# Tuning a minibinder against a Roseovarius UPF0102 protein

The surface covered by the binder spanned two short helical stretches, the edge of a sheet and the C-terminal loop of the target, the UPF0102 protein ROA7450_00988 from Roseovarius. It mixed aromatic and aliphatic side chains with histidines and positively charged groups. A 92-residue minibinder lay across it, making contact through its first two helices.

Target sequence: MPKSQPKPNCATIEARAQRTGATAFLAGFTAEDQVAAVYQRRGATIQKRRWQGQGGEIDLIVQEGDVFVFVEVKKARSFQAAAARLHPRQMRRIYGAASEYLELLPKGELTSSRFDCAVVDVQGHIKVIENAFGHF

Starting binder sequence: GGESSEERLERLFERLAERRERDFQRALENILEFFEEAAEDAARRLGSDRDRERVERRTRRDMKRFLREMLEFMPEPVRQHIRRLLRELEAR

This is the structural model for those sequences.
Amino acid sequence: MPKSQPKPNCATIEARAQRTGATAFLAGFTAEDQVAAVYQRRGATIQKRRWQGQGGEIDLIVQEGDVFVFVEVKKARSFQAAAARLHPRQMRRIYGAASEYLELLPKGELTSSRFDCAVVDVQGHIKVIENAFGHF
Amino acid sequence: GGESSEERLERLFERLAERRERDFQRALENILEFFEEAAEDAARRLGSDRDRERVERRTRRDMKRFLREMLEFMPEPVRQHIRRLLRELEAR
Repeated sequence: MPKSQPKPNCATIEARAQRTGATAFLAGFTAEDQVAAVYQRRGATIQKRRWQGQGGEIDLIVQEGDVFVFVEVKKARSFQAAAARLHPRQMRRIYGAASEYLELLPKGELTSSRFDCAVVDVQGHIKVIENAFGHF
Repeated sequence: GGESSEERLERLFERLAERRERDFQRALENILEFFEEAAEDAARRLGSDRDRERVERRTRRDMKRFLREMLEFMPEPVRQHIRRLLRELEAR
């Protein structure tokens, strides 16, 4: 369904958003902040941002109910540009880092978890690829 | 004696490998779906048949690159699935 419907109250709101643009909006928030907000609106809690393990960095760790979600955030000019930069090598790195993080939790590797990839374009549109890298 | 610790660990890895195979296959489906959705979004912004054909060729190239890179670290059952997907893309 297209988002062609303007916001209520007038074309001025829509015109202002277009003039300020996604570039100005993105300059106020990082791609990680925008993605975190998506998960928070879905009821998730933010556990860590830019968590550093020995095996690498995880951009965002959230918790949806009992499930820990490890999120790779990709900022790109477009969704197609993001697709071109998707590389499976990050799967190995992210698994290693996530395993390190899970070891800090009471259930360790038995903790329910998944791996998502979130893409943010220059206009601030966000697409989440759930289970983009599988899980343990 | 009974079962050694090595034998118990080997059986655990076998069960985890089978579960991971299904999870990786599902992950591949989600990623390929994203490639298709990104192509549709790009094509929607373009008006000509030539531009849409270019987007489709780029998408197939990117999908093949992604799948070829996955072969470098996937276990054999998942690797067979990836090879099948590559053959399908090359036939298109």

All structures and binding effects described here were inferred by computation, and none was observed experimentally. Each round made a single change to the current lead, the best design up to that point, which was initially the starting binder.

## Round 1: Binder position 24

The first change put tryptophan in place of Phe24, a first-helix residue that rested against the target's Tyr95. As a result, predicted affinity was neither gained nor lost, and the change was set aside. The larger ring reached the target's Met91, Tyr95, Phe133, Gly134 and Phe136. There was evidently room for it, but wider contact alone brought no advantage.

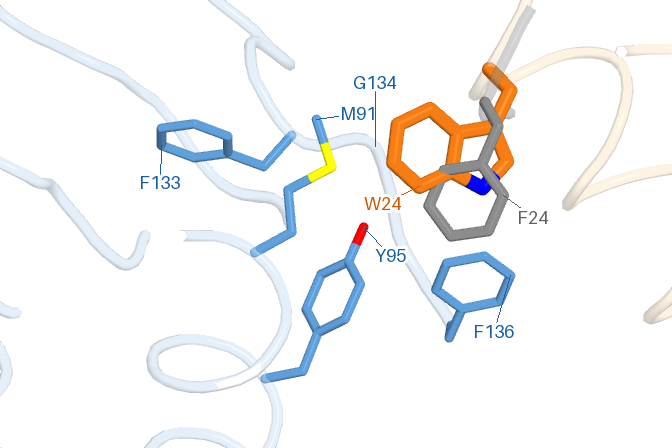
Tryptophan (orange) in place of the binder's Phe24 (gray), with the target's Met91, Tyr95, Phe133, Gly134 and Phe136 (blue). These views use one predicted model apiece and draw its polar contacts as dashes; the text follows the consensus of the predictions, so the two can differ.

## Round 2: Binder position 23

Alanine went in place of Asp23, which lay against the target's His135 and hydrogen-bonded to it. With this change, predicted binding stayed put, and so did the lead. Alanine only grazed the target's Gly134 and His135, suggesting that the hydrogen bond was dispensable in this design.

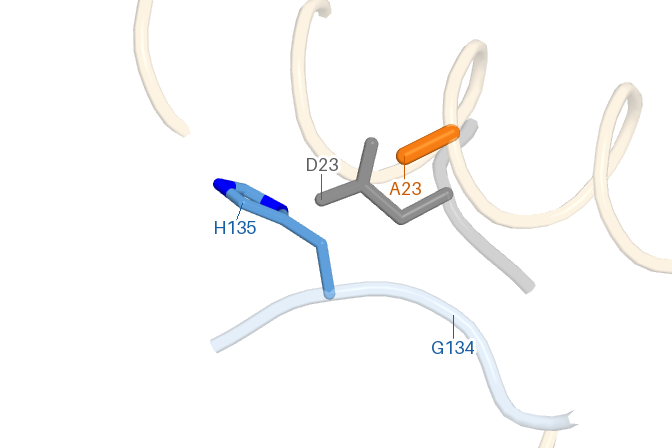
Alanine in place of Asp23, with the target's Gly134 and His135.

## Round 3: Binder position 69

Leucine went in place of Glu69, a second-helix residue that hydrogen-bonded to the target's His87 and leaned on its Pro88. The binder bearing leucine was predicted to underperform the current lead badly. It could not be placed reliably on the target, perhaps because a hydrocarbon side chain offered the histidine no hydrogen bond.

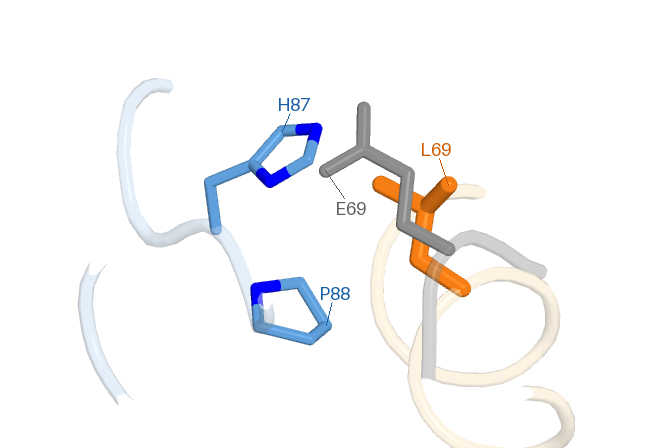
Leucine in place of Glu69, with the target's His87 and Pro88.

## Round 4: Binder position 69

Next came valine in place of Glu69, the partner of the target's His87 and Pro88. Under this change, modelled binding was far worse. Again no trustworthy complex emerged. Valine is short, nonpolar and poorly suited to helices, and any of these traits could have contributed.

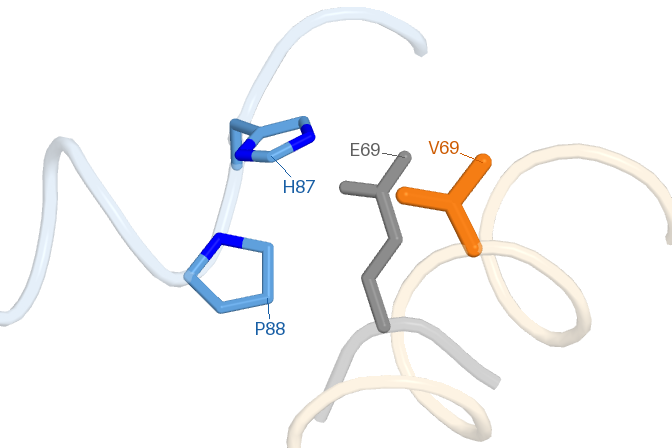
Valine in place of Glu69, with the target's His87 and Pro88.

## Round 5: Binder position 69

Asparagine in place of Glu69 put a neutral amide where the carboxylate had met the target's His87, beside Pro88. This variant's predicted affinity was much lower than the current lead's, and its position on the target was uncertain. Asparagine can form hydrogen bonds, so polarity alone seemed insufficient without glutamate's reach or charge.

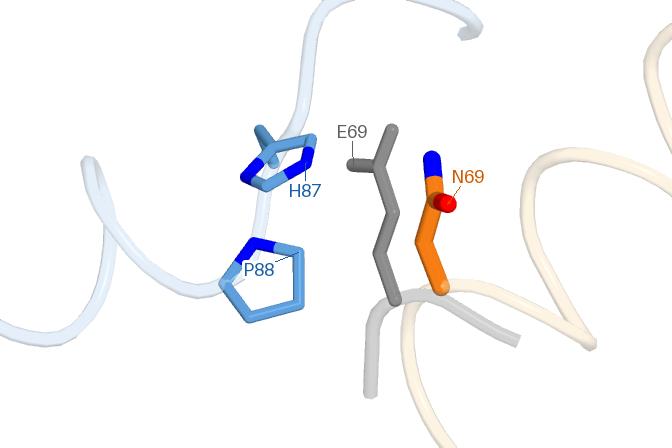
Asparagine in place of Glu69, with the target's His87 and Pro88.

## Round 6: Binder position 69

Tyrosine in place of Glu69 brought a ring and a hydroxyl to the site facing the target's His87 and Pro88. As a result, much of the predicted affinity was lost, and no dependable binding arrangement was found. Tyrosine had ample length, but its rigid, uncharged ring apparently could not stand in for a flexible acid.

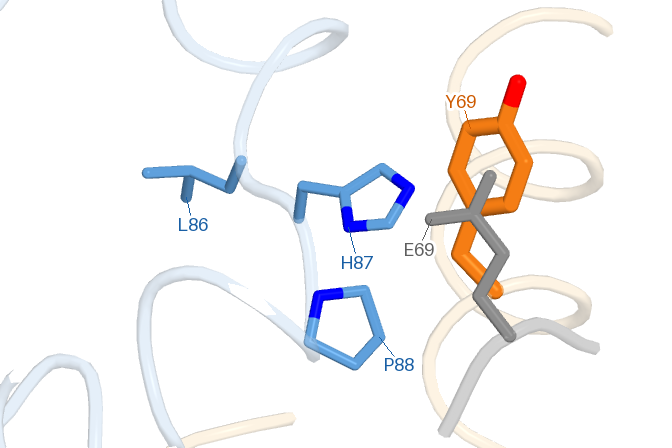
Tyrosine in place of Glu69, with the target's Leu86, His87 and Pro88.

## Round 7: Binder position 20

Tyrosine went in place of Arg20, a first-helix residue that just brushed the target's His135. With this change, computed binding held steady, and the lead was retained. The ring settled against the target's Phe136, but that residue ends the chain, and contact with a possibly mobile terminus may have been worth little.

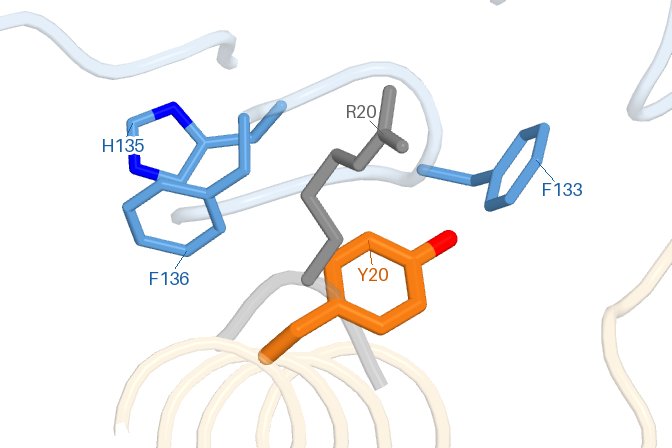
Tyrosine in place of Arg20, with the target's Phe133, His135 and Phe136.

## Round 8: Binder position 66

Alanine went in place of Phe66, whose ring extended from the second helix to the target's Leu86 and Pro88. The binder bearing alanine was predicted to fall far short of the current lead. It still touched Pro88 but no longer reached Leu86, so removing the ring probably left a hydrophobic gap.

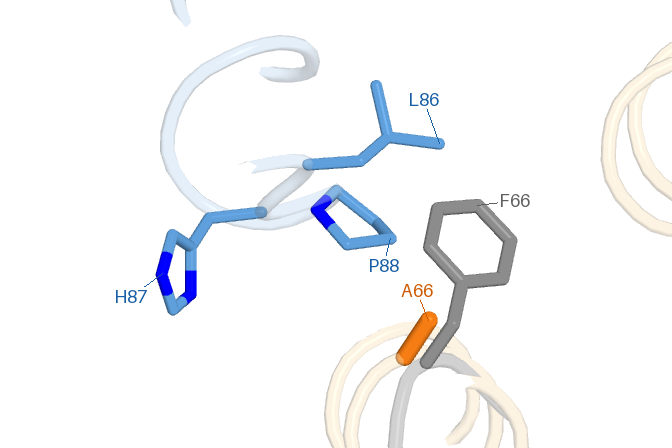
Alanine in place of Phe66, with the target's Leu86, His87 and Pro88.

## Round 9: Binder position 37

Glycine went in place of Glu37, which formed a salt bridge with the target's Lys127. Under this change, predicted binding was essentially unaffected, and the lead stood. Glycine hardly met the lysine, but the binder's Asp41, a helical turn away, took over the bridge and may have compensated. The binder's Phe24 also picked up the target's Gly134.

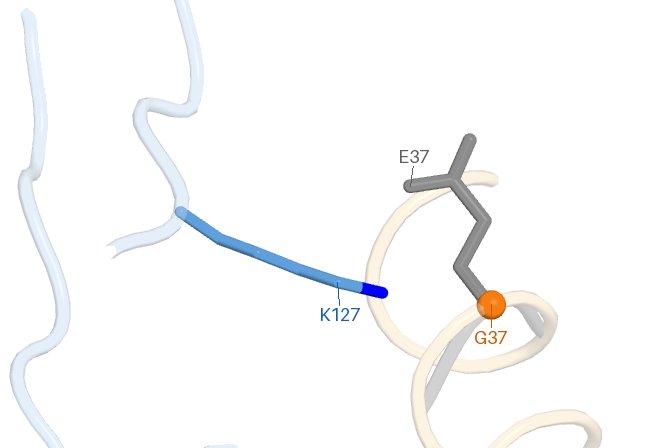
Glycine in place of Glu37, with the target's Lys127.

## Round 10: Binder position 69

Isoleucine went in place of Glu69, which still engaged the target's His87 and Pro88. Predicted affinity was far below the current lead's, and the variant found no convincing placement. Every replacement had lacked a carboxylate, suggesting that this site depended on an acid positioned to meet the histidine.

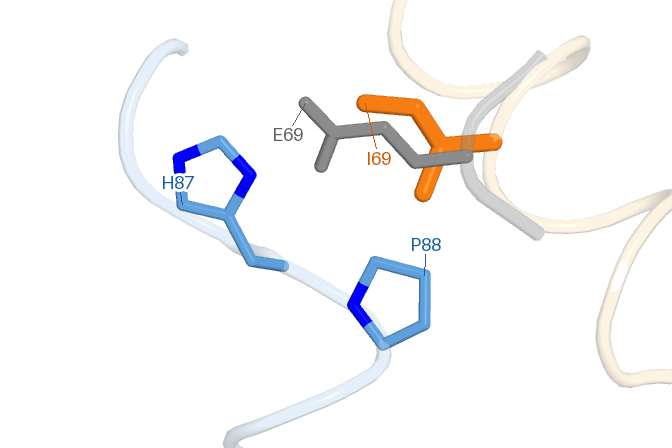
Isoleucine in place of Glu69, with the target's His87 and Pro88.

## Round 11: Binder position 34

Glutamate went in place of Phe34, a first-helix residue nestled among the target's Phe79, Ala83, Leu86, Val119, Lys127 and Ile129. As a result, predicted affinity dropped sharply, and the complex could not be modelled with confidence. Burying a charge means stripping away its water, a cost that this mostly hydrophobic pocket probably could not repay, even with Lys127 nearby.

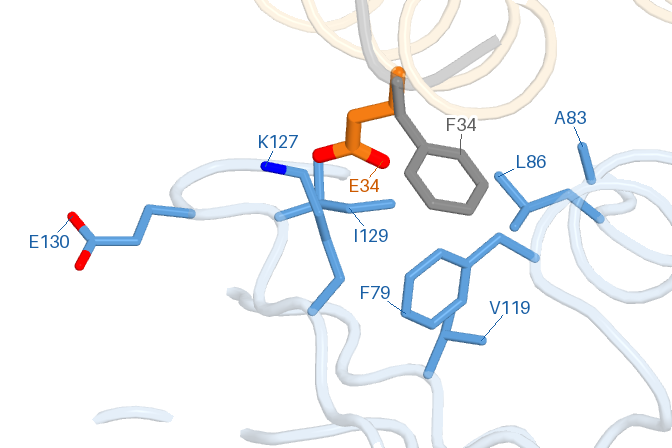
Glutamate in place of Phe34, with the variant laid onto the earlier design's pose beside the target's Phe79, Ala83, Leu86, Val119, Lys127, Ile129 and Glu130.

## Round 12: Binder position 35

Lysine went in place of Phe35, which touched the target's Ala83. With this change, predicted binding went down steeply, and no reliable pose remained. That modest contact hardly explained so large an effect, and the ring may also have helped hold the binder's helices together.

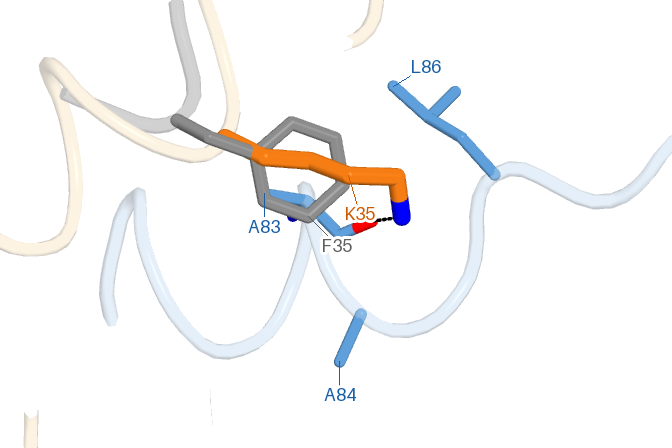
Lysine in place of Phe35, with the target's Ala83, Ala84 and Leu86.

## Round 13: Binder position 66

Tyrosine went in place of Phe66, adding a hydroxyl to the ring that lay against the target's Leu86 and Pro88. The binder bearing tyrosine was predicted to outperform the current lead by a wide margin, and it became the new lead.

Tyr66 kept both contacts and added the target's His87. Elsewhere, the binder's Asn30 hydrogen-bonded to the backbone of the target's Asn131, while binder residues Ile31 and Phe73 reached the target's Ile129 and Met91, respectively. Unlike alanine, tyrosine preserved the aromatic filling, and it may have seated both helices better. No hydrogen bond from its hydroxyl to the target was evident.

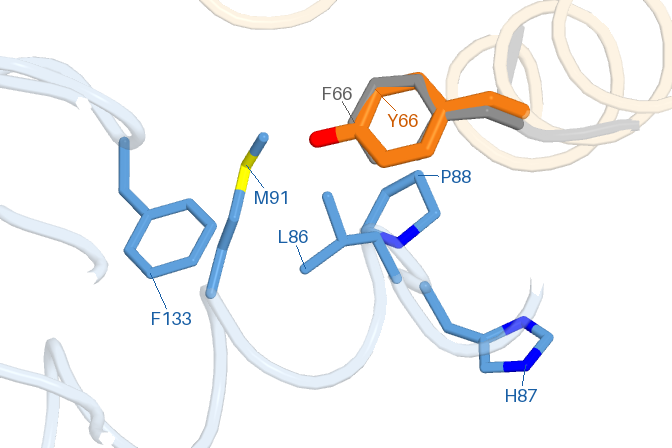
Tyrosine in place of Phe66, with the target's Leu86, His87, Pro88, Met91 and Phe133.

## Round 14: Binder position 13

In the Tyr66 lead, valine went in place of Phe13, a first-helix residue with no persistent target contact. Under this change, predicted binding was worse, so phenylalanine stayed.

Valine made no lasting contact either. The binder's Arg20 and Asn30 lost hydrogen bonds to the target backbone at Phe136 and Asn131, and its Phe73 left the target's Met91, although binder residues Phe24 and Ala42 gained contacts. The effect seemed indirect, perhaps reflecting a less well-supported first helix.

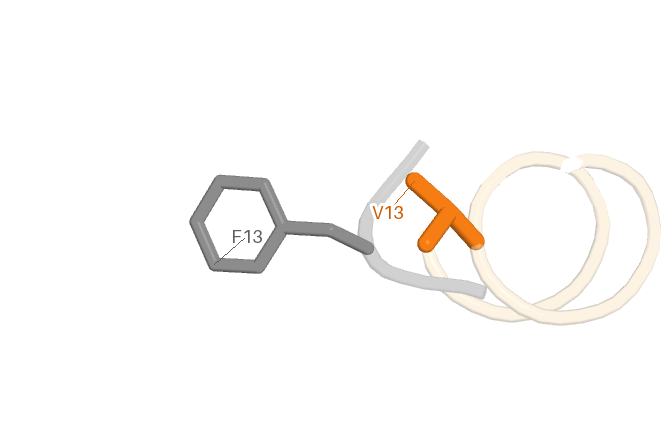
Valine in place of Phe13, with no target residue near enough to draw.

## Round 15: Binder position 10

Aspartate in place of Glu10 shortened a first-helix acid that had no regular partner on the target. This variant's predicted affinity was higher than the current lead's, and it took over, carrying both Asp10 and Tyr66.

Asp10 formed a salt bridge with the target's Arg92. The binder's Leu9 also met that arginine, and its Leu12 reached the target's Tyr95 and Phe136. Meanwhile, binder residues Tyr66 and Phe73 lost touch with the target's His87 and Met91, respectively. Since the charge was unchanged, the shorter side chain probably helped through geometry, letting the early part of the helix settle onto the target.

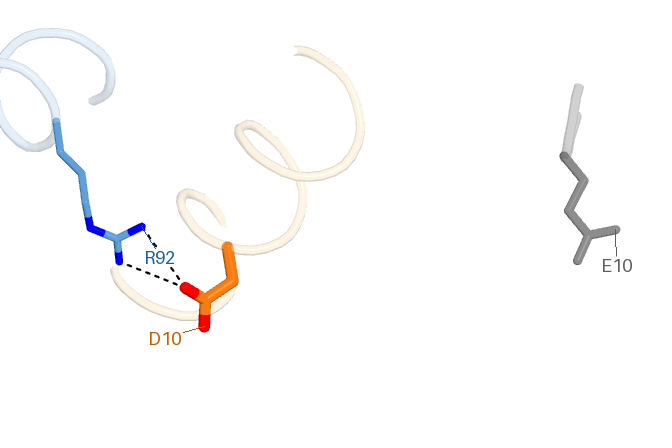
Aspartate in place of Glu10, with the old binder laid onto the new pose beside the target's Arg92.

## Round 16: Binder position 70

Tyrosine went in place of Met70, a second-helix residue then touching the target's Pro88 and Phe133. As a result, predicted affinity was lost, and the change was dropped.

Tyr70 kept only Pro88. The binder's Tyr66 regained the target's His87, but binder residues Leu9, Leu12 and Phe13 lost the target's Arg92, Phe136 and Phe133, respectively. A stiff ring may have disturbed the first helix where flexible methionine had fitted.

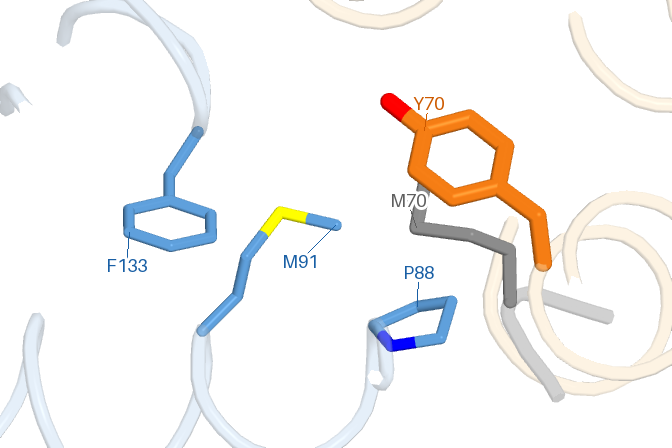
Tyrosine in place of Met70, with the target's Pro88, Met91 and Phe133.

## Round 17: Binder position 13

Valine in place of Phe13 was tried again, in a lead where the ring now contacted the target's Arg92, Tyr95 and Phe133. With this change, predicted binding went down heavily, and it was rejected.

Valine held none of those contacts, and the binder's Glu6, Leu9 and Asp10 all disengaged from Arg92. Gains elsewhere, including a salt bridge from the binder's Arg45 to the target's Asp121, did not compensate. The penalty probably exceeded that of round 14 because the ring now anchored this segment directly.

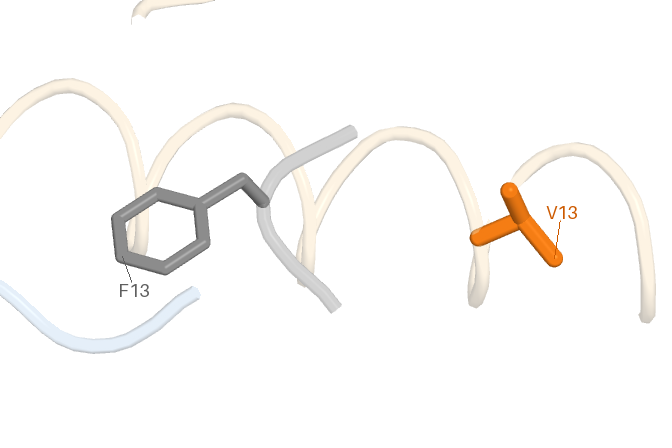
Valine in place of Phe13, with the old binder laid onto the new pose and no target residue near enough to draw.

## Round 18: Binder position 16

Glutamine went in place of Leu16, which rested against the target's Tyr95 and Phe136. The binder bearing glutamine was predicted to trail the current lead by a long way. The new residue made no stable contact, and the binder's Glu6, Leu9 and Asp10 again let go of the target's Arg92. A polar amide presumably suited the aromatic patch poorly, loosening the neighbouring salt bridges too.

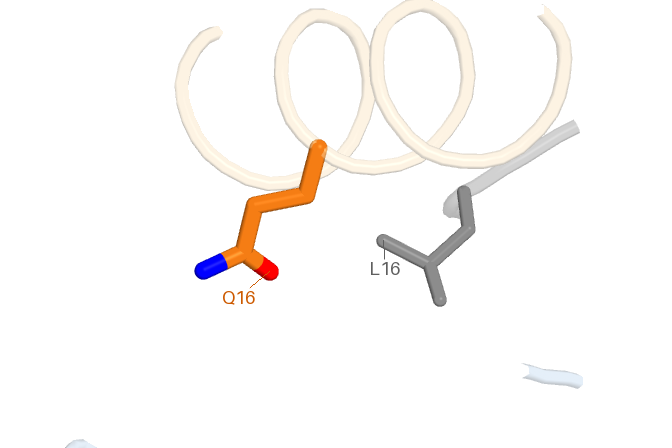
Glutamine in place of Leu16, with the old binder laid onto the new pose and no target residue near enough to draw.

## Round 19: Binder position 23

Alanine in place of Asp23 was revisited, with the aspartate still touching and hydrogen-bonding to the target's His135. Under this change, predicted binding was far worse, and the lead was kept.

As in round 2, alanine only skimmed the target's Gly134 and His135. This time the binder's Glu6, Leu9 and Asp10 also lost the target's Arg92, despite new contacts from binder residues Ala27 and Tyr66. The hydrogen bond may have become important once it helped position the more extensively engaged first helix. A neutral result in one design did not carry over to another.

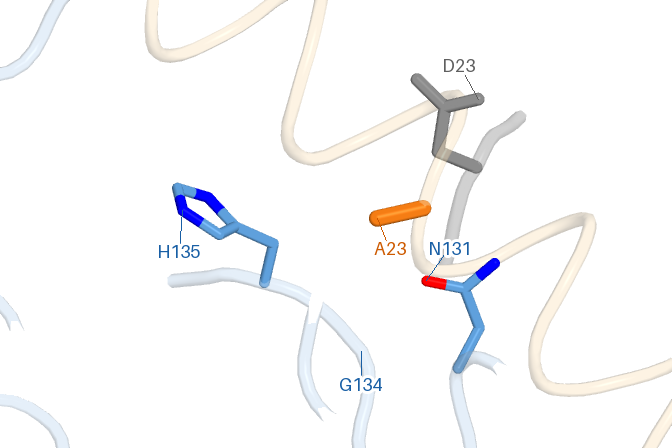
Alanine in place of Asp23, with the target's Asn131, Gly134 and His135.

## What the predictions favor against this target

The best design overall came from round 15, with tyrosine in place of Phe66 and aspartate in place of Glu10. It was predicted to bind far better than the starting binder, with a confidently modelled interface.

Final binder sequence: GGESSEERLDRLFERLAERRERDFQRALENILEFFEEAAEDAARRLGSDRDRERVERRTRRDMKRYLREMLEFMPEPVRQHIRRLLRELEAR

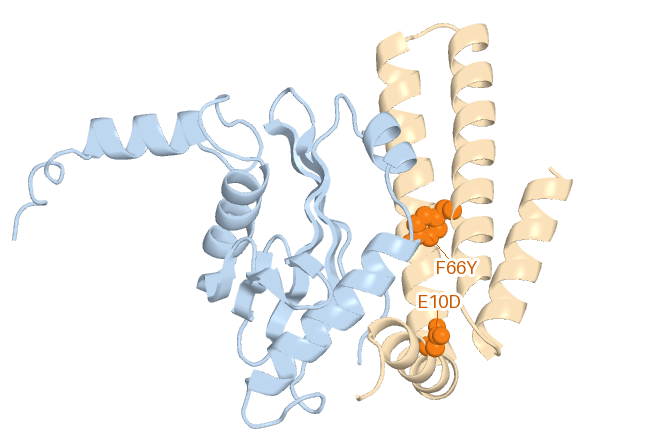
The whole final complex, with the target pale blue, the binder pale orange and the changed side chains, Asp10 and Tyr66, as orange spheres.

The predictions favored a hydrophobic centre, with the binder's Phe34 filling the pocket around the target's Phe79, Leu86, Val119 and Ile129, and its Phe35 alongside. The target's Leu86 and Pro88 called for an aromatic ring at binder position 66, preferably tyrosine, with flexible methionine nearby at 70. The aromatic patch of the target's Tyr95, Phe133 and Phe136 suited the binder's Phe13 and Leu16.

Around these contacts, the predictions favored precisely placed binder acids: Glu69 for the target's His87, Asp10 with Glu6 for its Arg92, and, in the final design, Asp23 for its His135. Binder positions 20, 24 and 37 tolerated change, although each was tested only in the starting design.

The changes to avoid, as modelled, were introducing charge at binder positions 34 or 35, shrinking the rings at 13 or 66, making 16 polar, putting a bulky ring at 70, and removing the acid at 69 or, once the early first helix was engaged, at 23.